Minibinder design against an acetyltransferase

The surface that the binder covered on this acetyltransferase was made up of helices and adjoining loops, with many lysines and arginines set among aromatic and aliphatic side chains. Nothing was measured: every structure and outcome described here was computed.

Target sequence: MDINELKECLHLEVIGKSRKFTWRKVIVRAMKHRRVRYLFWWRIAKYGHEKGGYWRKIAGKIERKILDSYDVKIPLVVDIGKGLDISYLTGVVIGHNVKIGENCSIKPGVTIGLRGHFDEMDIQIGNNVTIGCNASILGGKVYIGDNVTIGAHALVLHDIPENSIFINKIEYEIIPKKVIAEM

Starting minibinder, 66 residues: MDERLRRLARRFAREVLDLIEKGGSKKGFKEFIKLLDEDPDDDDDDDDDDDDYFKEFKKVLKKDLR

A model of the two together, with the target as the first chain:
């Protein structure tokens, strides 16, 4: 990742695409807003990790700090395209054998790709994917196409073609509580 | 500028400095400061107090380059 790719990520994820990029906007928003502050630090750490040398040491310290400060665990080796959105920064875990495309949205409680014994990428997720709260994307090799919506509490174990909605079918029952009649 | 806002800017800048200094990182500071100083002048959507936050943030960071 070069500096221009870093700027694109920070532009979309910290500032928002409707405003022009400046480092001033990035810094001020990261200071004021916890949600974008995590993405700011994670992107800076990933950039530093890939630069190597002295920057890699700083990246490691940033990674430890954000692991202590946020309930989000995303290894710096995970490739995630620009425009990432992580709502509420709660209970998100992503394994190291995961690749995620651009403009993806991850809701709370999402788990992606925790198996690590394969020579290949285990989980590849396309562009413009929304992953509903408490969904799990698990298994060996899973390919999720572009423009997919994964419903809340979904368990994804198989490929999902592009332009699809994956949901559970859930039966439910509503049982009225007993009404104590006057006697 | 609100005193609480100045304190927040200083705290955030010191968090950045703490992470970088523990990395043994005079070269890294110079590179990071260069990135911050390369901004074009563009304040078309800025909040008025955001400039004060940024100036204080840069002030704290630049003290450690000396």
């Amino acid at each position: 990742m070069d500096i221009n790719e870093l700027k694109e990520c920070l532009h979309l994820e910290v500032i928002g695409k409707s405003r022009k990029f400046t480092w001033r906007k990035v810094i001020v928003r990261a200071m004021k807003h916890r949600r974008v502050r995590y993405l700011f630090w994670w992107r800076i750490a990933k950039y530093g990790h890939e630069k190597g040398g002295y920057w890699r040491k700083i990246a490691g310290k940033i990674e430890r700090k954000i692991l202590d400060s946020y309930d989000v665990k995303i290894p710096l080796v995970v490739d995630i395209g620009k425009g990432l959105d992580i709502s509420y920064l709660t209970g998100v875990v992503i394994g190291h054998n995961v690749k995620i495309g651009e403009n993806c949205s991850i809701k709370p409680g999402v788990t992606i790709g925790l198996r690590g014994h394969f020579d290949e990428m285990d989980i590849q997720i396309g562009n413009n994917v929304t992953i509903g709260c408490n969904a799990s994307i698990l298994g060996g090799k899973v390919y999720i196409g572009d423009n997919v919506t994964i419903g809340a509490h979904a368990l994804v174990l198989h490929d999902i073609p592009e332009n699809s909605i994956f949901i559970n079918k859930i039966e439910y029952e509503i049982i009225p509580k007993k009404v104590i009649a006057e006697m | 500028m609100d005193e609480r806002l100045r304190r927040l800017a200083r705290r955030f800048a010191r968090e950045v400095l703490d992470l970088i200094e523990k990395g043994g990182s005079k070269k890294g500071f110079k590179e990071f400061i260069k990135l911050l100083d390369e901004d074009p002048d563009d304040d078309d959507d800025d909040d008025d107090d955001d400039d004060d936050y940024f100036k204080e943030f840069k002030k704290v960071l630049k003290k450690d380059l000396r």

Each mutant was made from the best design up to that point, called the template, and was compared with it.

With Gly28Pro, the binder ended up with better predicted binding. The starting design had no reliably modelled position on the target, whereas in the mutant Pro28, in binder helix 2, rested against the target's Tyr54, Trp55 and Ile58. Proline restricts the backbone and offers a nonpolar ring to aromatic neighbours, and either property may have helped. This mutant became the template.

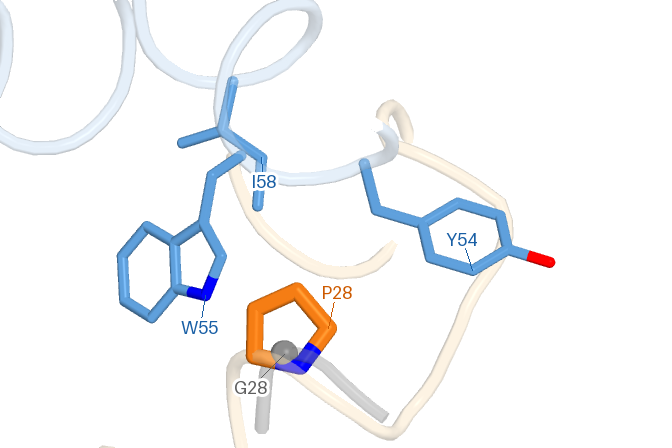
Gly28Pro beside target Tyr54, Trp55 and Ile58, with the old side chain gray, the new one orange and target residues blue. The close-ups each come from a single predicted structure, whose polar contacts are dashed; only those that persist from model to model count as bonds in the text.

Lys27Arg and Phe32Leu, both in binder helix 2, brought predicted binding down from the template. Position 27 made no lasting contact with either side chain. Phe32 had lain against target Ile27, while the smaller leucine found no steady partner. Lost nonpolar contact was a plausible cause, although the swaps were not separated. Neither was kept.

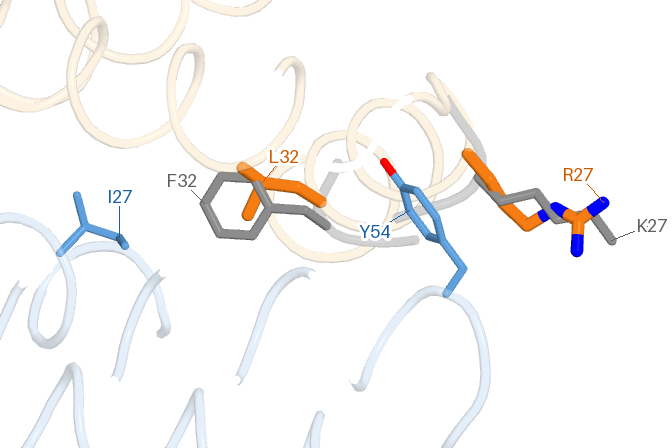
Lys27Arg and Phe32Leu with target Ile27 and Tyr54.

The Gly23Lys mutant was predicted to be a far better binder than the template, and replaced it. This loop glycine had grazed target Tyr54, Lys57 and Ile58, yet the lysine held no steady contact. Elsewhere, binder Phe12 met target Arg37, binder Leu19 met target Ile58, and the backbone of binder Asp18 hydrogen-bonded to target Lys61, while salt bridges to target Lys7 and Lys65 disappeared. The benefit was probably indirect, perhaps from a less flexible loop reseating helix 1.

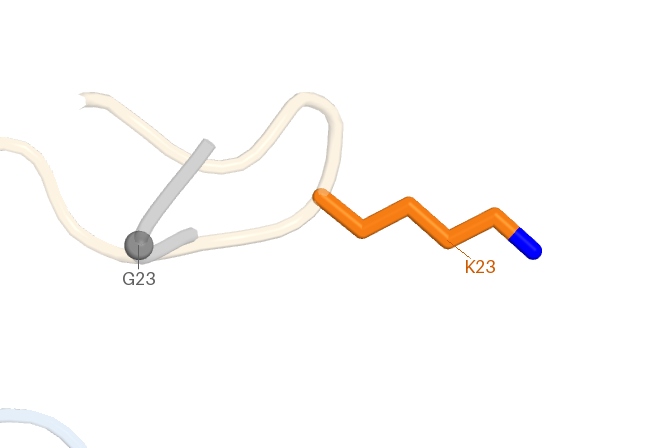
Gly23Lys, with the earlier binder laid onto the new pose and no target residue near enough to draw.

Set against the template, Asp44Glu came out about equivalent in predicted binding and was not adopted. Asp44, in the binder's acidic loop, had formed a salt bridge with target Lys25, which the longer glutamate did not maintain. Binder Asp42 also let go of that lysine, but binder Asp43 picked it up, suggesting that a neighbouring carboxylate could compensate in this template.

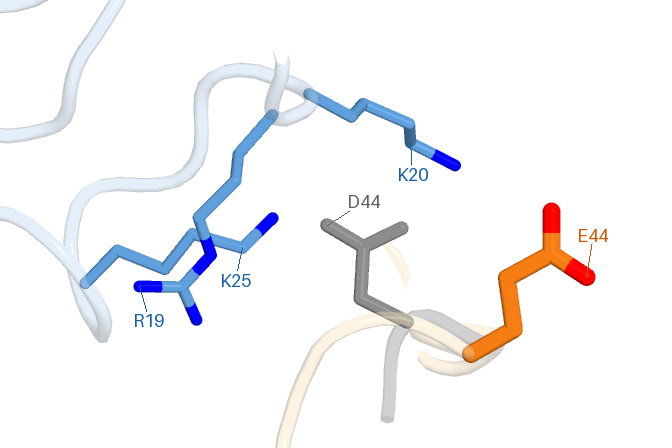
Asp44Glu with target Arg19, Lys20 and Lys25.

As for Phe54Glu, the binder ended up far worse in predicted binding, and the swap was dropped. Phe54, in binder helix 3, had pressed against target Arg24 and Ile27; with glutamate there, the binder could no longer be placed reliably. A carboxylate might seem to suit a nearby arginine, but it probably could not replace the ring's cover of nonpolar surface.

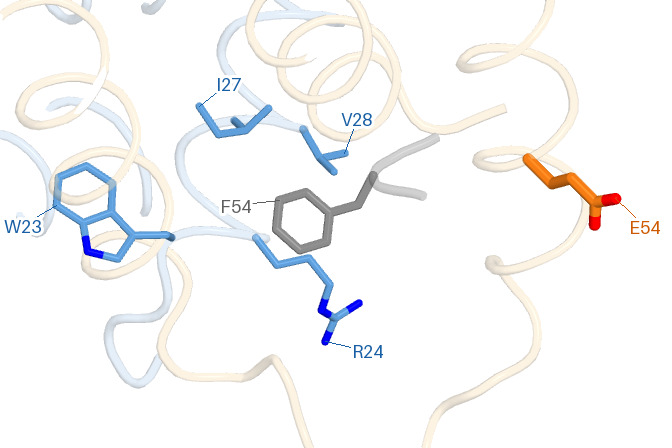
Phe54Glu laid onto the template's pose, with target Trp23, Arg24, Ile27 and Val28.

Ile20Val and Asp44Arg, both in binder loops, lowered predicted binding, so the template stood. Ile20 had brushed target Tyr54 and Lys61, and valine reached only the tyrosine. Arginine at 44 gave up the salt bridge to target Lys25, as might be expected between like charges. Binder Glu21 and Ser25 also came away from target Tyr54, so either swap could have been responsible.

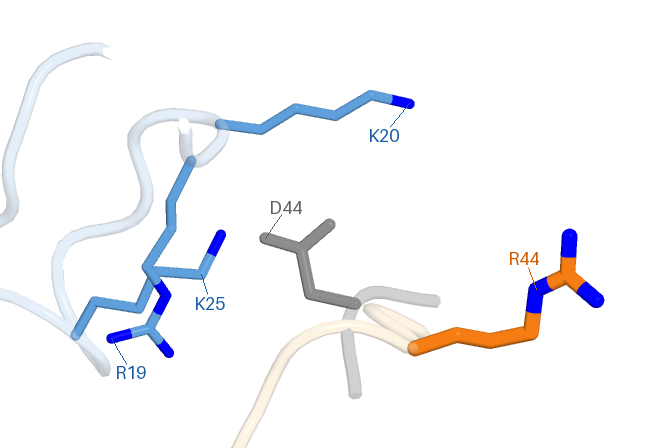
Asp44Arg with target Arg19, Lys20 and Lys25.

The Phe54Lys mutant was modelled as a far worse binder than the template and was discarded. The ring's contacts with target Arg24 and Ile27 again gave way to a complex with no dependable arrangement. Since both charges fared badly at binder position 54, the likely common cause was the loss of a large hydrophobic side chain.

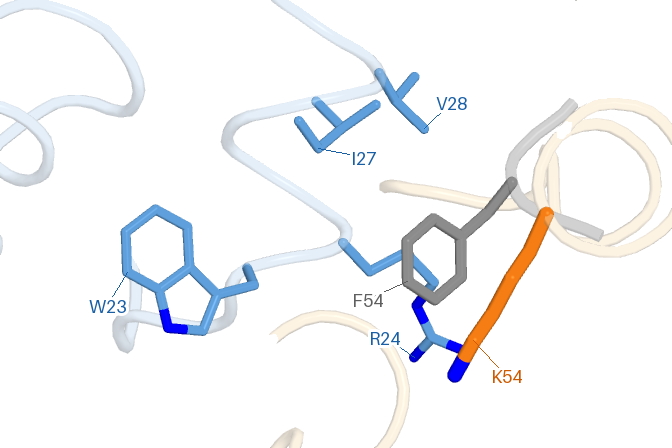
Phe54Lys with target Trp23, Arg24, Ile27 and Val28.

Compared with the template, Ala9Phe came out far worse in the prediction and was not kept. Ala9, in binder helix 1, had lightly touched target Met31, and the mutant had no well-defined position on the target. There may have been too little room for a ring where a methyl group had fitted.

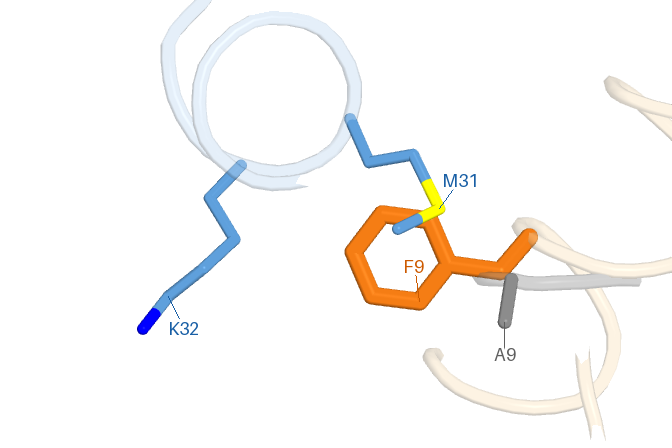
Ala9Phe laid onto the template's pose, with target Met31 and Lys32.

With Ala9Ser and Asp39Thr, the binder ended up with weaker predicted binding, and both were set aside. Serine skimmed target Met31 much as alanine had. Asp39, in the binder's acidic loop, had sat against target Thr22 and Trp23 and hydrogen-bonded to the backbone of target Trp23 and Arg24; threonine merely leaned on Arg24. The larger local change was at 39, though this pair alone could not assign the loss.

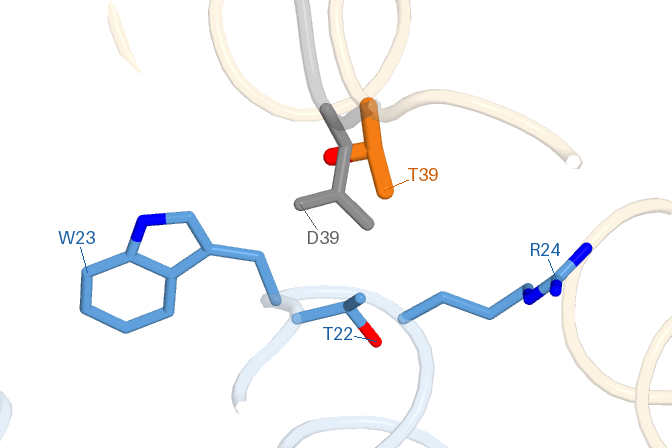
Asp39Thr with target Thr22, Trp23 and Arg24.

Arg14Leu, in binder helix 1, took predicted binding down and was not carried forward. Neither side chain touched the target consistently, so local contacts did not explain the result. Farther away, binder Glu21 and Ser25 lost contacts with target Tyr54, and binder Phe29 left target Ile58.

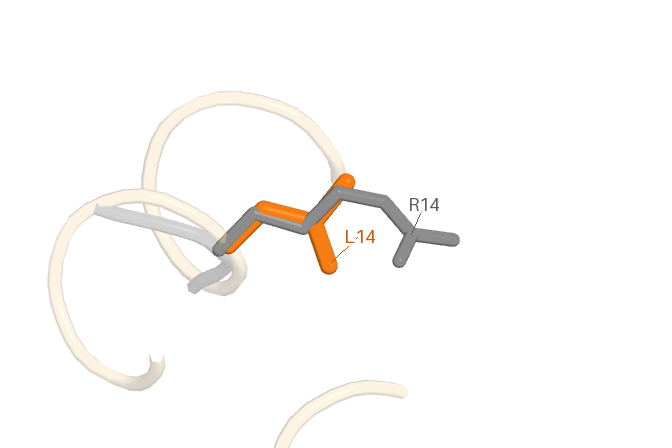
Arg14Leu, with no target residue close enough to draw.

The mutant carrying Leu36Val and Asp42Glu was predicted to be a far worse binder than the template, which stayed in place. Leu36, in binder helix 2, had nestled against target Trp23, which the shorter valine hardly reached. In the binder's loop, Asp42 had contacted target Thr22 and paired with target Lys25, whereas glutamate only grazed target Arg24. Binder Asp44 lost its bridge to Lys25 too. Nonpolar contact and charge pairing thus suffered together, and their shares could not be told apart.

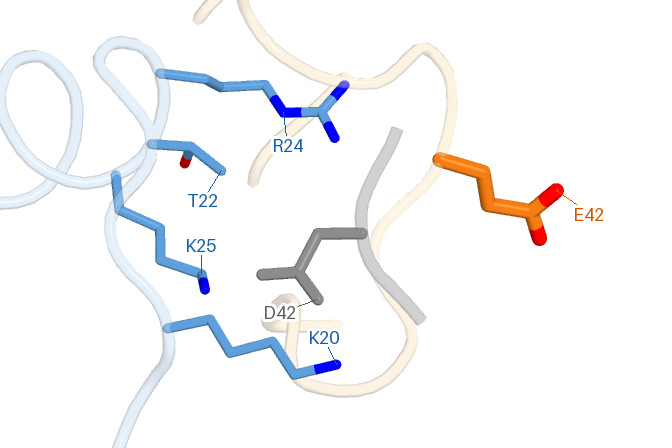
Asp42Glu with target Lys20, Thr22, Arg24 and Lys25.

Against the template, Asp18Tyr with Asp51Asn came out worse in computed binding and was dropped. In binder helix 1, Tyr18 kept the backbone hydrogen bond to target Lys61 and also lay against it. In binder helix 3, Asn51 turned a glancing contact with target Arg24 into a hydrogen bond. These gains may have been outweighed by binder Leu19 leaving target Ile58 and binder Glu21 leaving target Tyr54.

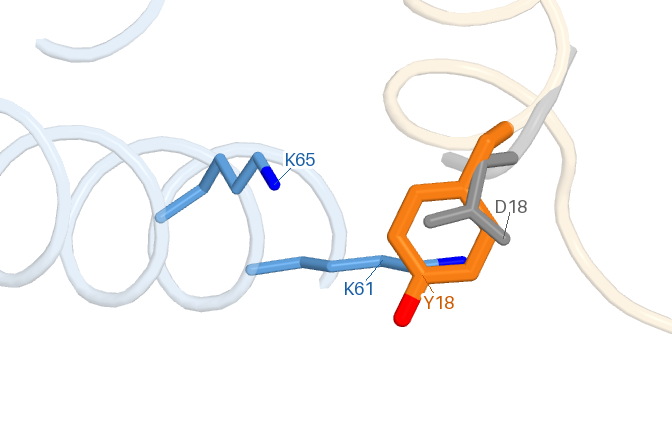
Asp18Tyr with target Lys61 and Lys65.

As for Lys30Arg, the binder was expected to bind about as well as before, and the template was unchanged. This position in binder helix 2 had no persistent target contact with either residue, and the swap preserved its positive charge, which fitted the neutral outcome.

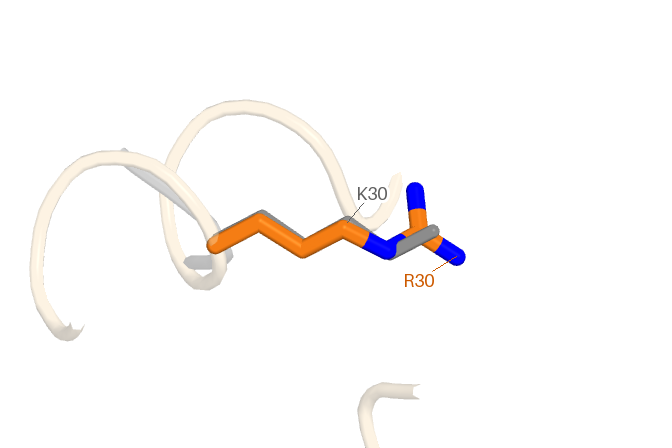
Lys30Arg, with no target residue within drawing range.

Asp39Thr on its own sent predicted binding down and was not retained. Threonine lost the hydrogen bonds to the backbone of target Trp23 and Arg24 and only brushed Arg24, while binder Leu36 slipped off Trp23. This swap was therefore costly even without Ala9Ser. A carboxylate can accept hydrogen bonds from successive backbone amides, a role that the neutral, branched threonine probably could not fill.

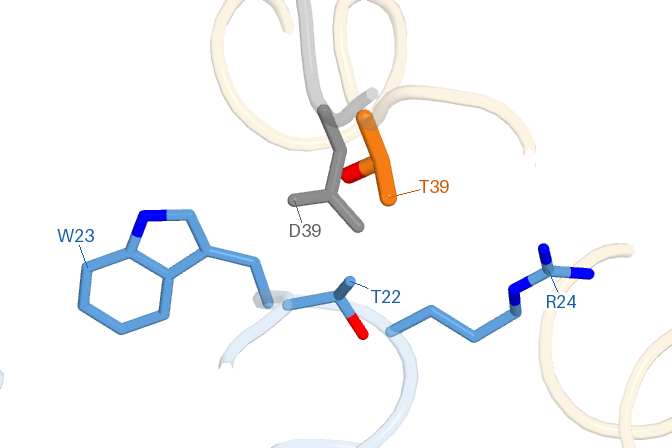
Asp39Thr beside target Thr22, Trp23 and Arg24.

The mutant with Leu35Met and Asp48Pro was a better predicted binder than the template, and both swaps were carried forward. In binder helix 2, Met35 kept leucine's contact with target Trp23 and also reached target Ile3. Binder position 48 had no steady contact before or after, though proline may have stiffened the acidic loop. Binder Asp44 gained a backbone hydrogen bond to target Arg19 and binder Asp46 a salt bridge to target Arg29, while binder Phe32 left target Ile27. Neither swap could be credited alone.

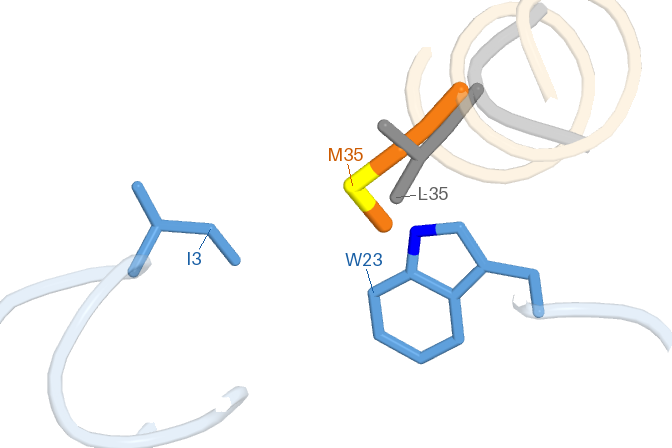
Leu35Met with target Ile3 and Trp23.

Relative to this new template, Asp39Thr with Asp44Glu was computed to bind worse, and neither was adopted. Binder Thr39 touched target Thr22 and Arg24 but lacked aspartate's hydrogen bonds to the target backbone. Binder Asp44 had by now engaged target Arg19, the backbone of Lys20 and the charge of Lys25, and glutamate held none of them. Binder Asp43 again took up Lys25, apparently without making up the difference.

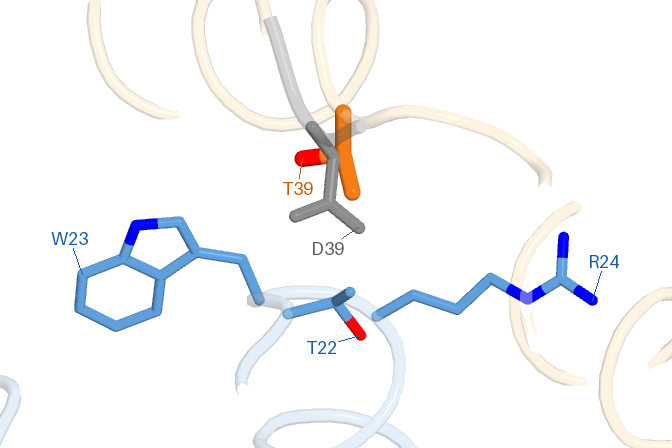
Asp39Thr near target Thr22, Trp23 and Arg24.

With Leu36Val and Asp51Lys, the binder ended up with stronger predicted binding and became the template. Binder Val36 stayed against target Trp23 this time, and binder Phe32 settled onto target Trp23 and Ile27. Binder Lys51 still lay against target Arg24, but a salt bridge had become a close approach of like charges, which did not explain a gain. Repacking around Trp23 may have outweighed that cost, though neither swap was isolated. Valine was evidently tolerable here, so its earlier poor showing may have reflected Asp42Glu or the older template.

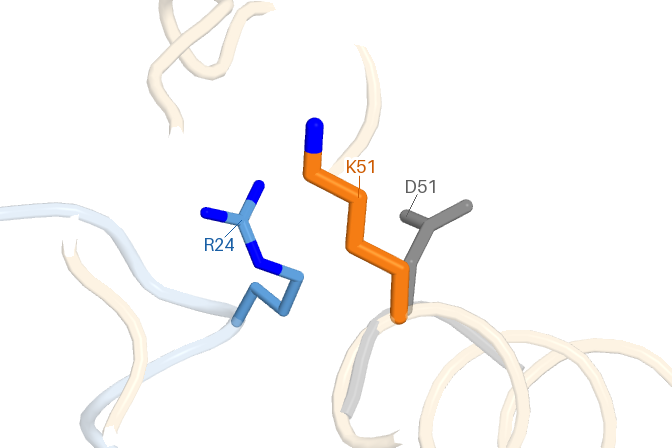
Asp51Lys with target Arg24.

Asp44Glu on this template drove predicted binding far down and was rejected. Binder Asp44 had lain against target Arg19, hydrogen-bonded to the backbone of target Lys20 and paired with target Lys25. Glutamate made only a salt bridge to Lys20, and binder Asp42 lost its bonds to target Arg24, although binder Asp43 once more caught Lys25. The same swap had been neutral earlier, which suggested that the loop had since come to depend on aspartate's shorter reach.

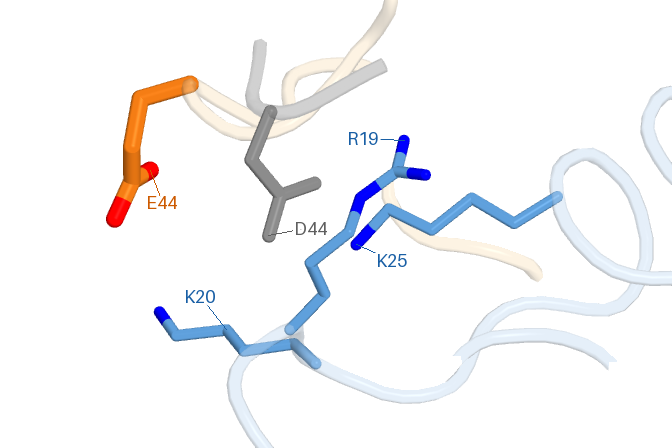
Asp44Glu beside target Arg19, Lys20 and Lys25.

The best design overall combined Gly23Lys, Gly28Pro, Leu35Met, Leu36Val, Asp48Pro and Asp51Lys. It was predicted to bind far better than the start, and its interface was modelled with confidence.

Final sequence: MDERLRRLARRFAREVLDLIEKKGSKKPFKEFIKMVDEDPDDDDDDDPDDKDYFKEFKKVLKKDLR

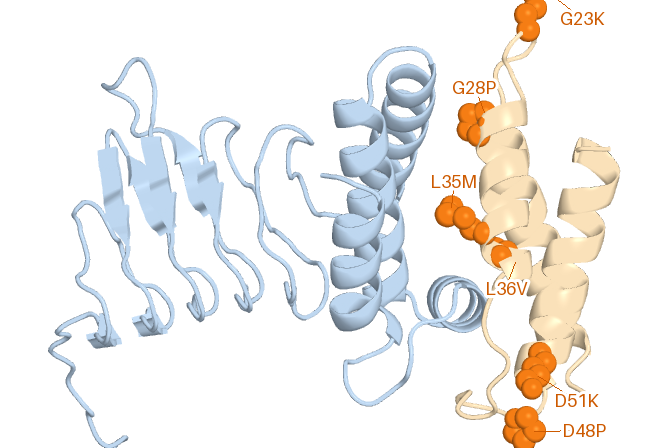
The whole final complex, with the target pale blue, the binder pale orange and side chains that differ from the start as orange spheres.

Taken together, the predictions favored a binder that covered the target's nonpolar surface and met its basic rim with an acidic loop. Binder position 54 called for a large hydrophobe such as phenylalanine against target Arg24, Ile27 and Val28, and position 9 for a small residue beside target Met31. Proline suited binder position 28, next to target Tyr54 and Trp55, while binder Phe32, Met35 and Val36 gathered around target Trp23. Binder Phe12 lay among target Ile27, Met31, Phe40 and Trp41, and binder Leu19 against target Trp41, Ile58 and Ile62, though neither position was varied. Lysine was favored over glycine at binder position 23 despite making no steady contact.

In the binder's acidic loop, the predictions favored aspartate at 39 and 44, and less certainly at 42, to engage the backbone and basic side chains of the target from Arg19 to Lys25. They argued against charge at binder position 54, bulk at 9, threonine at 39, leucine at 14, and glutamate at 44 once the loop was closely engaged. Matching charge alone was a poor guide, and a swap tolerated in one template was not necessarily tolerated in a later one.